The target is a PAS domain-containing protein from Rhodospirillales.

Target sequence: MFDPKKLKSVKNFELYQYWNQQKGDKLMPARADLDPADLGHLLPNILIHEVQAEPLDFRYRLVGSEIVRHISQNPTGTWMSQIPHQKKPSKLWGFLEDAVMNKQPVIANPPYLGQYKEFKFIEDIILPLSADGKNVNMLFIGVDFLKDHSKLH

Starting binder sequence: MKKISKKYIKKHIEKYGGAFDAQLKRLELEGEEKEKVRKRLLEKFAEEFEKRLKIEGIENPEDLPYEAAEWIIEKVIDEEEKKR

Folding the sequences together gives this model.
């Protein structure tokens, strides 16, 4: 089950704490419960996906500047099903699907495919959002770029 | 300190025009309807931008982080999309 103590990134832990605070007693917060003024230094590392339920797919809605810097493009507006290395079946797709289906945070460690050779992996904290309290309609994701694999699993 | 006019805010937010138009595509509008909705939503964006500055106590609009403005745009478009 999800354990926030397994997060290696300080930024991702802070983002999880914010998500948990904003959801209160609900299963998941809504997008409307999130405020960029609360996020400050976390903003460059935040990614937001829109979730299409049927067929399941993920569209990039917001991509923070630190993420763009690492991947050398801004995929806002692109569906993940149209991205060869991200489409189903991929490990990244599976992590996002888990968050949607279980309505729970997921820690993911996708491989680093960016332009800076000193980085070895990515830590994502995938935080589901719901407008109706039942269905996940967006994913609120912290993305941190790490050099140390010693704390994976 | 200095109160910032709505006219100045509307001019300042023009720098986000590209980000705004990218998000606007989600509504899949064309022709005159697109232009009417675009104009209305730009005014909404300007209002929400100004409210954000006041809430955060920001006197110079350039001090708002670019990503924060992008969040406002996305939210304005999302609210319109949900009405449709």
């Amino acid at each position: 089950m999800f354990d926030p103590k397994k997060l290696k990134s300080v930024k991702n832990f802070e983002l999880y704490q914010y998500w948990n605070q904003q959801k209160g007693d609900k299963l998941m917060p809504a997008r409307a419960d999130l405020d960029p003024a609360d996020l400050g230094h976390l903003l460059p590392n935040i990614l937001i996906h829109e979730v299409q339920a049927e067929p399941l797919d993920f569209r990039y809605r917001l991509v923070g500047s630190e993420i763009v810097r690492h991947i050398s493009q801004n995929p806002t507006g692109t569906w993940m099903s149209q991205i060869p290395h991200q489409k189903k079946p991929s490990k990244l797709w599976g992590f996002l699907e888990d968050a949607v289906m279980n309505k729970q945070p997921v820690i993911a460690n996708p491989p680093y495919l960016g332009q800076y050779k000193e980085f070895k992996f990515i830590e994502d904290i995938i935080l589901p959002l719901s407008a109706d309290g039942k269905n996940v309609n967006m994913l609120f994701i912290g993305v941190d770029f790490l050099k140390d694999h010693s704390k994976l699993h | 300190m200095k109160k910032i006019s709505k006219k100045y805010i509307k001019k300042h937010i023009e720098k986000y025009g590209g980000a705004f138009d990218a998000q606007l595509k989600r509504l899949e509008l064309e022709g005159e309807e697109k232009e009417k909705v675009r104009k209305r939503l730009l005014e909404k964006f300007a209002e929400e931008f100004e409210k954000r500055l006041k809430i955060e106590g920001i006197e110079n609009p350039e001090d708002l982080p670019y990503e924060a403005a992008e969040w406002i745009i996305e939210k304005v478009i999302d609210e319109e999309e949900k009405k449709r």

Every structure and binding outcome here is a computed prediction, and none comes from an experiment.

Step 1. How does the starting binder fare with tryptophan in place of Gln23, in helix 1, and tyrosine in place of Trp71, in helix 3?

Prediction: The pair is computed to be unfavorable, so the start remains the running best. Originally, Gln23 hydrogen-bonds to the backbone of target Arg61, while Trp71 sits in a largely nonpolar patch that includes target Leu34, Pro36, Leu39, Ile48 and Leu62. The model cannot place the variant reliably. Losing the amide or shrinking the aromatic ring could each be responsible.

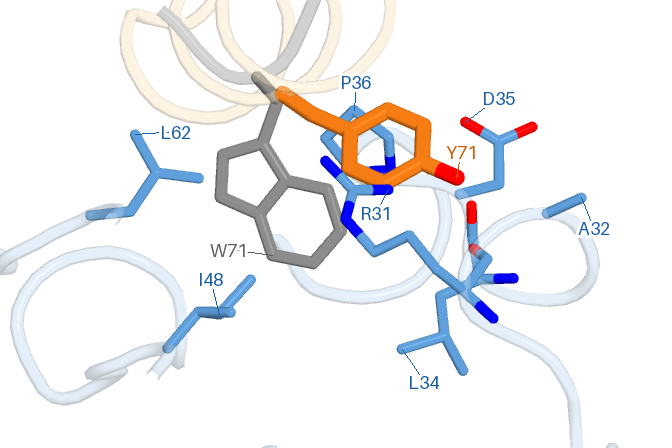
Tyrosine (orange) in place of binder Trp71 (gray), laid onto the earlier pose, with target residues including Arg31, Leu34, Pro36 and Leu62 in blue. These views use one predicted model apiece and draw its polar contacts as dashes; the description keeps to bonds found in a majority of the models.

Step 2. What happens with glutamate in place of the binder's Trp71 as the only mutation?

Prediction: Predicted binding is reduced, and the mutation is dropped. The broad packing of the indole ring gives way to an uncertain binding arrangement. A small, charged side chain is probably a poor match for the target's leucines and isoleucines, since it covers less surface and is costly to remove from water.

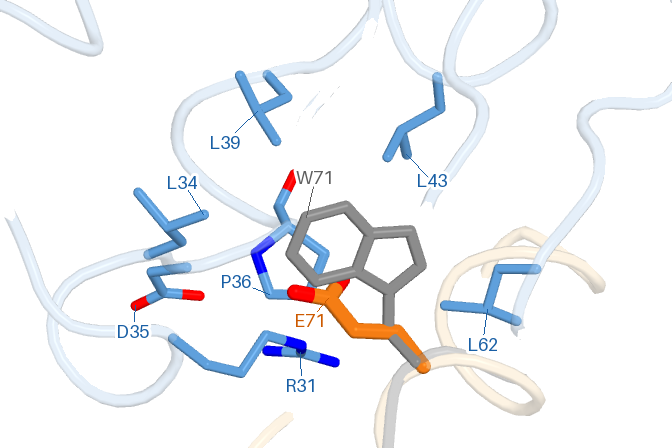
Glutamate in place of binder Trp71, overlaid on the earlier pose among target Arg31, Leu34, Pro36, Leu39 and Leu62.

Step 3. What follows when the binder has methionine in place of Glu56, in helix 2, and tyrosine in place of Lys82, in helix 3?

Prediction: Predicted binding is essentially unchanged, and neither mutation is kept. Methionine rests against target Ala37 as the glutamate does, and position 82 makes no lasting contact with either side chain. The contact with Ala37 apparently does not require a charge.

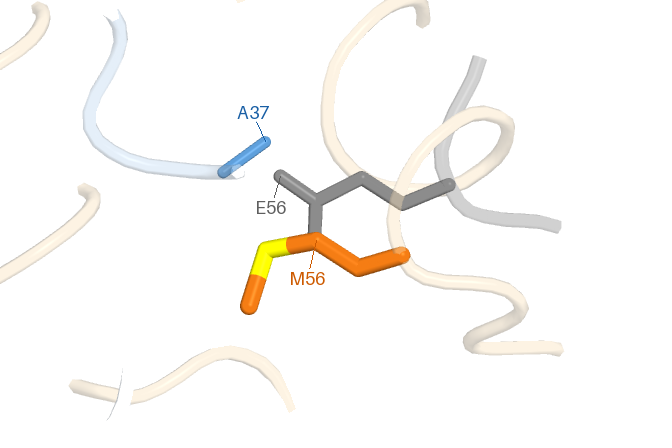
Methionine in place of binder Glu56, beside target Ala37.

Step 4. How does the binder respond to leucine in place of Glu56 together with tyrosine in place of Glu81, near the end of helix 3?

Prediction: By the model, this variant is about as likely to bind as the start, which stays the running best. Leucine only grazes target Ala37, and tyrosine gives up the salt bridge from Glu81 to target Arg61 without finding a steady partner. Both original contacts seem dispensable in this design.

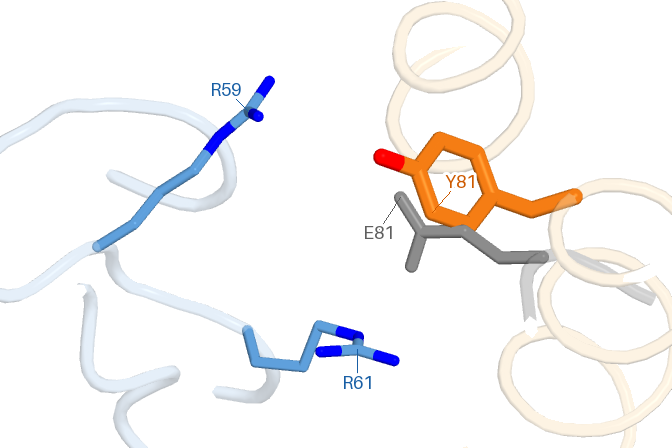
Tyrosine in place of binder Glu81, with target Arg59 and Arg61.

Step 5. What is the effect of phenylalanine in place of Glu74, in the binder's helix 3?

Prediction: The mutation is predicted to impair binding and is set aside. Glu74 forms salt bridges with target Arg31 and Arg61 and lies against Arg61 and Leu62. With phenylalanine, no dependable complex emerges. A plausible reason is that the bulky, neutral ring takes a negative partner away from those arginines.

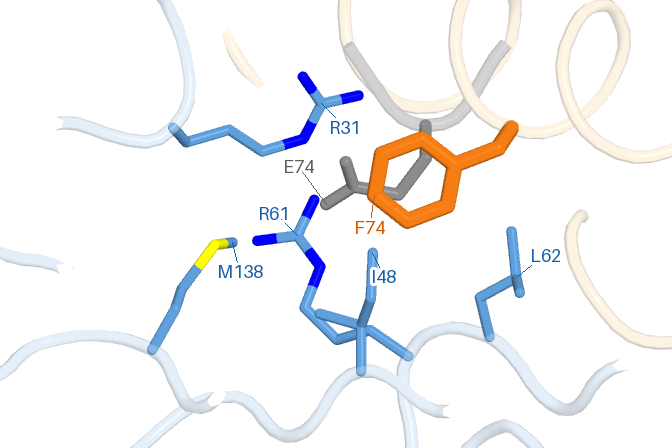
Phenylalanine in place of binder Glu74, with target Arg31, Ile48, Arg61 and Leu62.

Step 6. What if the binder's helix 3 carries glutamine in place of Glu67 and asparagine in place of Asp78?

Prediction: The model finds this binder less likely to bind, so both acids stay. Glu67 touches target Leu43 and hydrogen-bonds to target Ser65, while Asp78 pairs with target Arg61. The variant's position on the target is too uncertain to assign contacts. Amides keep roughly the shape of the acids, which points to lost charge or altered hydrogen bonding, though at which position is unclear.

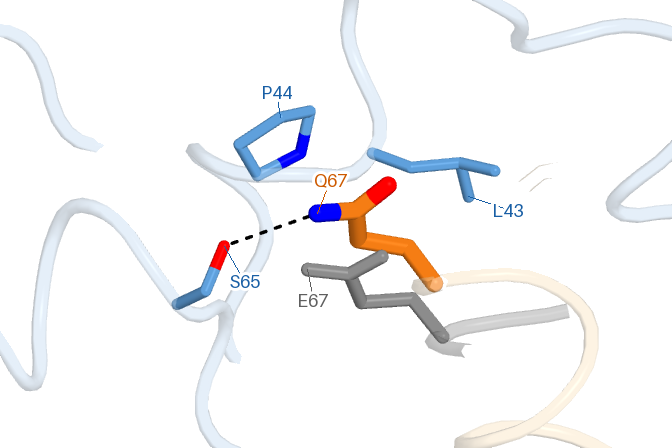
Glutamine in place of binder Glu67, near target Leu43, Pro44 and Ser65.

Step 7. How does aspartate in place of the binder's Glu74 compare with the running best?

Prediction: Predicted binding is greatly improved, and this variant becomes the running best. Aspartate keeps the salt bridges to target Arg31 and Arg61 but no longer lies against target Leu62. Elsewhere, binder Pro65 meets target Leu43 as binder Trp71 leaves it, and binder Glu67 gains a hydrogen bond to the backbone of target Ser65. Holding the same charge on a side chain one carbon shorter may let the binder settle into a better fit.

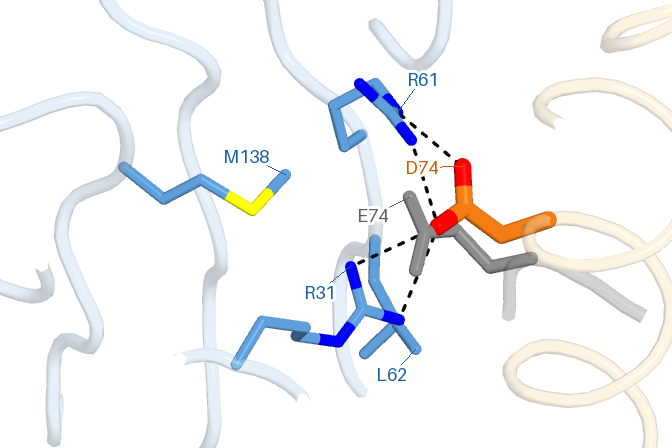
Aspartate in place of binder Glu74, with target Arg31, Arg61, Leu62 and Met138.

Step 8. With Asp74 carried forward, what comes of lysine in place of Arg52, in the binder's helix 2, plus glutamine in place of Glu67?

Prediction: Together they are computed to be strongly unfavorable, and both are discarded. In the running best, Arg52 forms a salt bridge with target Asp35, and Glu67 nestles against target Leu43, Pro44 and Gly64 while hydrogen-bonding to Ser65. The variant has no trustworthy placement. Glutamine at 67 also features in step 6, which casts suspicion on it, but it is never tested alone.

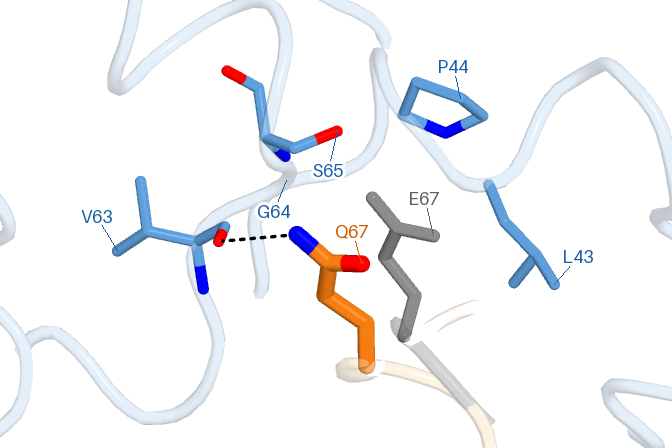
Glutamine in place of binder Glu67, with target Leu43, Pro44, Gly64 and Ser65.

Step 9. What does tyrosine in place of Asp78, in the binder's helix 3, do?

Prediction: It makes the binder far less likely to bind, by the model, and Asp78 is retained. The aspartate, one helical turn from Asp74, forms a salt bridge with target Arg61, whereas the tyrosine variant cannot be positioned with confidence. Lost charge, added bulk or both may be to blame.

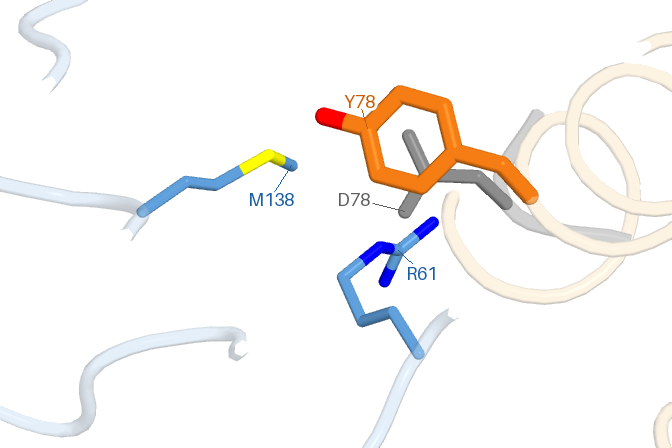
Tyrosine in place of binder Asp78, with target Arg61 and Met138.

Step 10. What results from alanine in place of Pro65, in the binder's loop before helix 3, and arginine in place of Glu81?

Prediction: Predicted binding is sharply reduced, so the running best stands. There, Pro65 leans on target Leu43, and Glu81 now pairs with target Arg59, although it is also near target Glu50. How the variant would dock is unresolved. Alanine may loosen the loop, and arginine may be repelled by Arg59, but the effects cannot be separated.

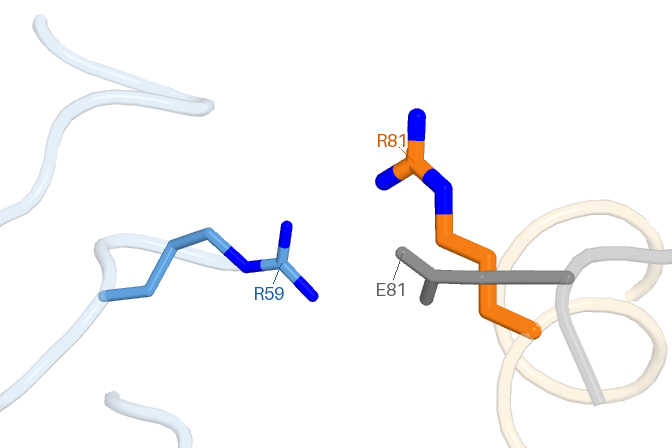
Arginine in place of binder Glu81, superimposed on the earlier pose beside target Arg59.

Step 11. How does the binder do with leucine in place of Glu70, in helix 3?

Prediction: This mutation is computed to be favorable and joins the running best. Both side chains pack against target Leu62, so the partner stays the same. The gain may come from matching that nonpolar surface with a nonpolar side chain, with no carboxylate to shield from water.

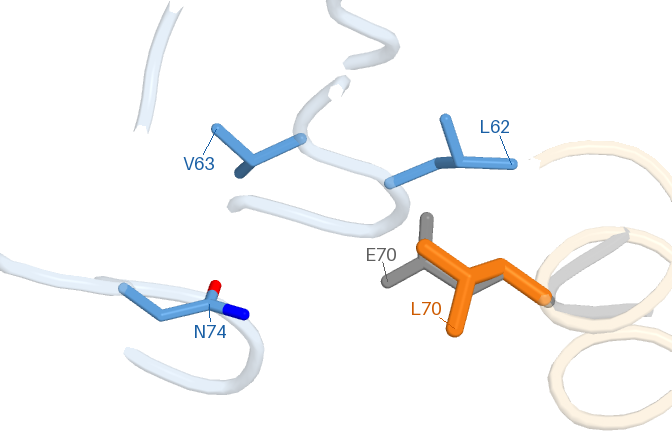
Leucine in place of binder Glu70, with target Leu62, Val63 and Asn74.

Step 12. What about lysine in place of Ile55, in the binder's helix 2, along with glutamate in place of Lys75, in helix 3?

Prediction: The pair is predicted to improve binding, and both mutations are carried forward. Neither original residue has a steady target contact. Lys55 forms a salt bridge with target Asp35, and Glu75 just brushes target Arg31. Each new charge complements its target neighbor, and although the salt bridge is the more visible change, neither mutation can be credited alone.

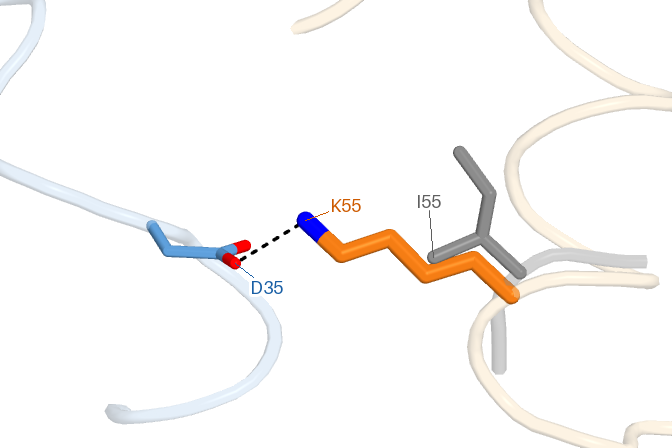
Lysine in place of binder Ile55, with target Asp35.

Step 13. What changes with leucine in place of Ala22, in the binder's helix 1?

Prediction: The binder is more likely to bind, by the model, and this is the new running best. Alanine makes no consistent contact, while leucine reaches target Asn74 and Thr76. The longer side chain probably helps by extending the packed surface onto this target loop.

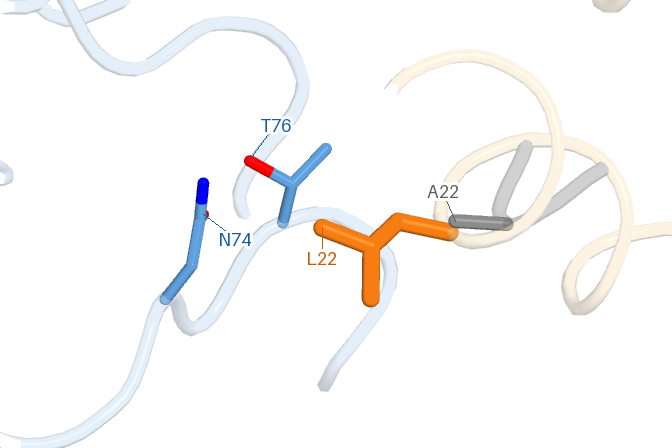
Leucine in place of binder Ala22, with target Asn74 and Thr76.

Step 14. How does methionine in place of the binder's loop residue Pro65 turn out?

Prediction: It is predicted to impair binding severely, and proline stays. Methionine does not keep proline's contact with target Leu43. Binder Leu64 picks up target Gly40 and Pro44, and binder Glu67 shifts its packing from target Gly64 to Ser65, but binder Arg52 loses its salt bridge to target Asp35. These scattered changes suggest that the rigid proline helps set how the binder sits.

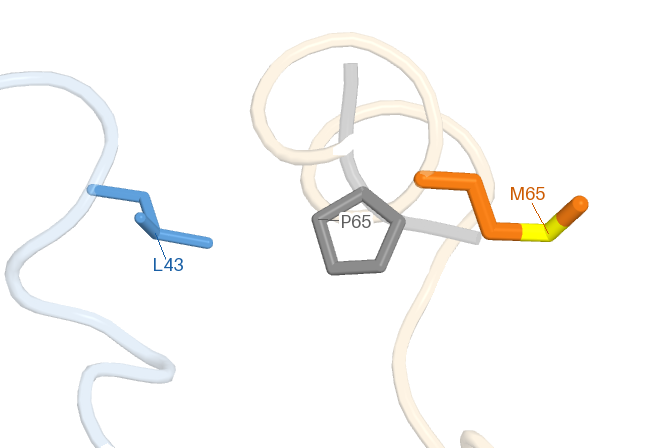
Methionine in place of binder Pro65, with target Leu43.

Step 15. Where does the binder stand with arginine in place of Lys25, in helix 1, and threonine in place of Ala68, in helix 3?

Prediction: The pair is computed to be roughly neutral and is not adopted. Lys25 has no regular partner, whereas arginine hydrogen-bonds to the backbone of target Thr76. Ala68 lightly touches target Pro36 and Leu43, and threonine packs against Pro36. The contacts do not explain why these additions bring no clear gain.

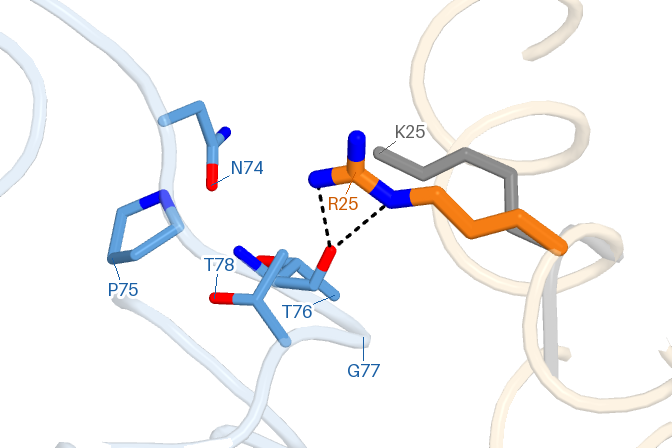
Arginine in place of binder Lys25, with the target stretch from Asn74 to Thr78.

Step 16. What is the outcome of tyrosine in place of the binder's Glu67?

Prediction: Predicted binding is greatly reduced, and the mutation is rejected. Tyrosine contacts target Leu43, Ile46, Leu62 and Gly64 and hydrogen-bonds to the backbone of Ile46, but glutamate's hydrogen bonds to target Ser65 disappear. Binder Pro65 also loses target Leu43, and binder Leu70 loses target Leu62. The ring seems to displace its neighbors while sacrificing a polar anchor.

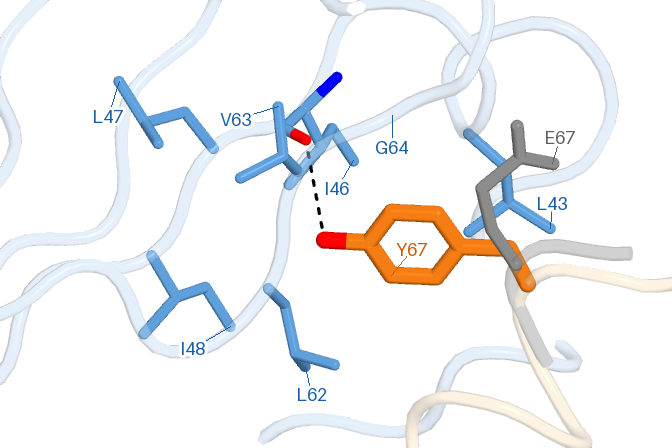
Tyrosine in place of binder Glu67, with target Leu43, Ile46, Leu62 and Gly64.

Step 17. How does the binder fare with leucine in place of Asp74?

Prediction: The mutation is computed to be highly unfavorable, so aspartate remains. Leucine packs against target Arg31, Arg61 and Leu62 but cannot form aspartate's salt bridges to the arginines. Binder Asp78 gains a bridge to Arg31, and binder Trp71 trades Arg31 for target Phe140, apparently without making up the loss. As with phenylalanine, a nonpolar side chain seems a poor substitute for charge here.

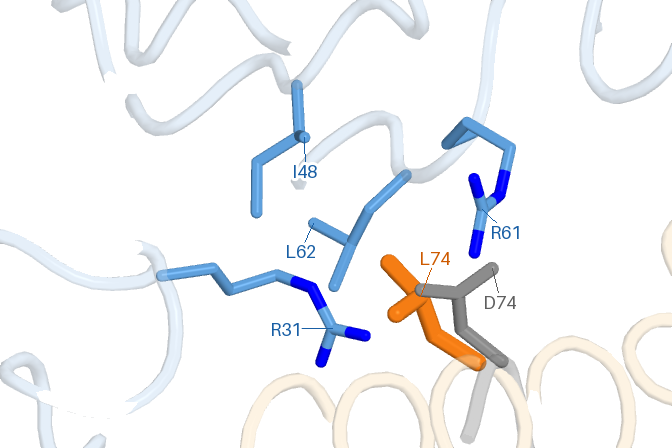
Leucine in place of binder Asp74, with target Arg31, Ile48, Arg61 and Leu62.

The best design overall is the one from step 13, with predicted binding greatly improved over the start. It has leucine in place of Ala22, lysine in place of Ile55, leucine in place of Glu70, aspartate in place of Glu74 and glutamate in place of Lys75.

Final binder sequence: MKKISKKYIKKHIEKYGGAFDLQLKRLELEGEEKEKVRKRLLEKFAEEFEKRLKKEGIENPEDLPYEAALWIIDEVIDEEEKKR

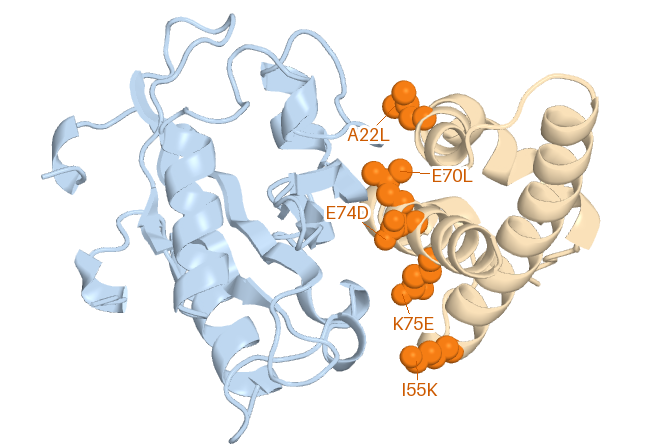
The whole final complex, with the target pale blue, the binder pale orange and the side chains that differ from the start as orange spheres.

Against this target, the predictions favor a binder whose helix 3 combines nonpolar packing with well-placed acids. Binder Trp71 covers the patch around target Leu34, Pro36, Leu39 and Ile48, and binder Leu70 adds a nonpolar partner for target Leu62. Position 74 does best with an acid facing target Arg31 and Arg61, with aspartate well ahead of glutamate, and binder Asp78 supports it at Arg61. Nearby, the model prefers proline at 65, against target Leu43, and glutamate at 67, hydrogen-bonded to target Ser65.

Around that core, the favored design has leucine at 22 against target Asn74 and Thr76. It also places Arg52 and Lys55 at target Asp35 and Gln23 at the backbone of target Arg61, though these positions are only varied alongside others. Binder positions 25, 56, 68 and 82 tolerate the mutations tried. The predictions argue against putting an acid at 71, replacing the charge at 74 with a nonpolar side chain, introducing tyrosine at 67 or 78, and giving up the proline at 65.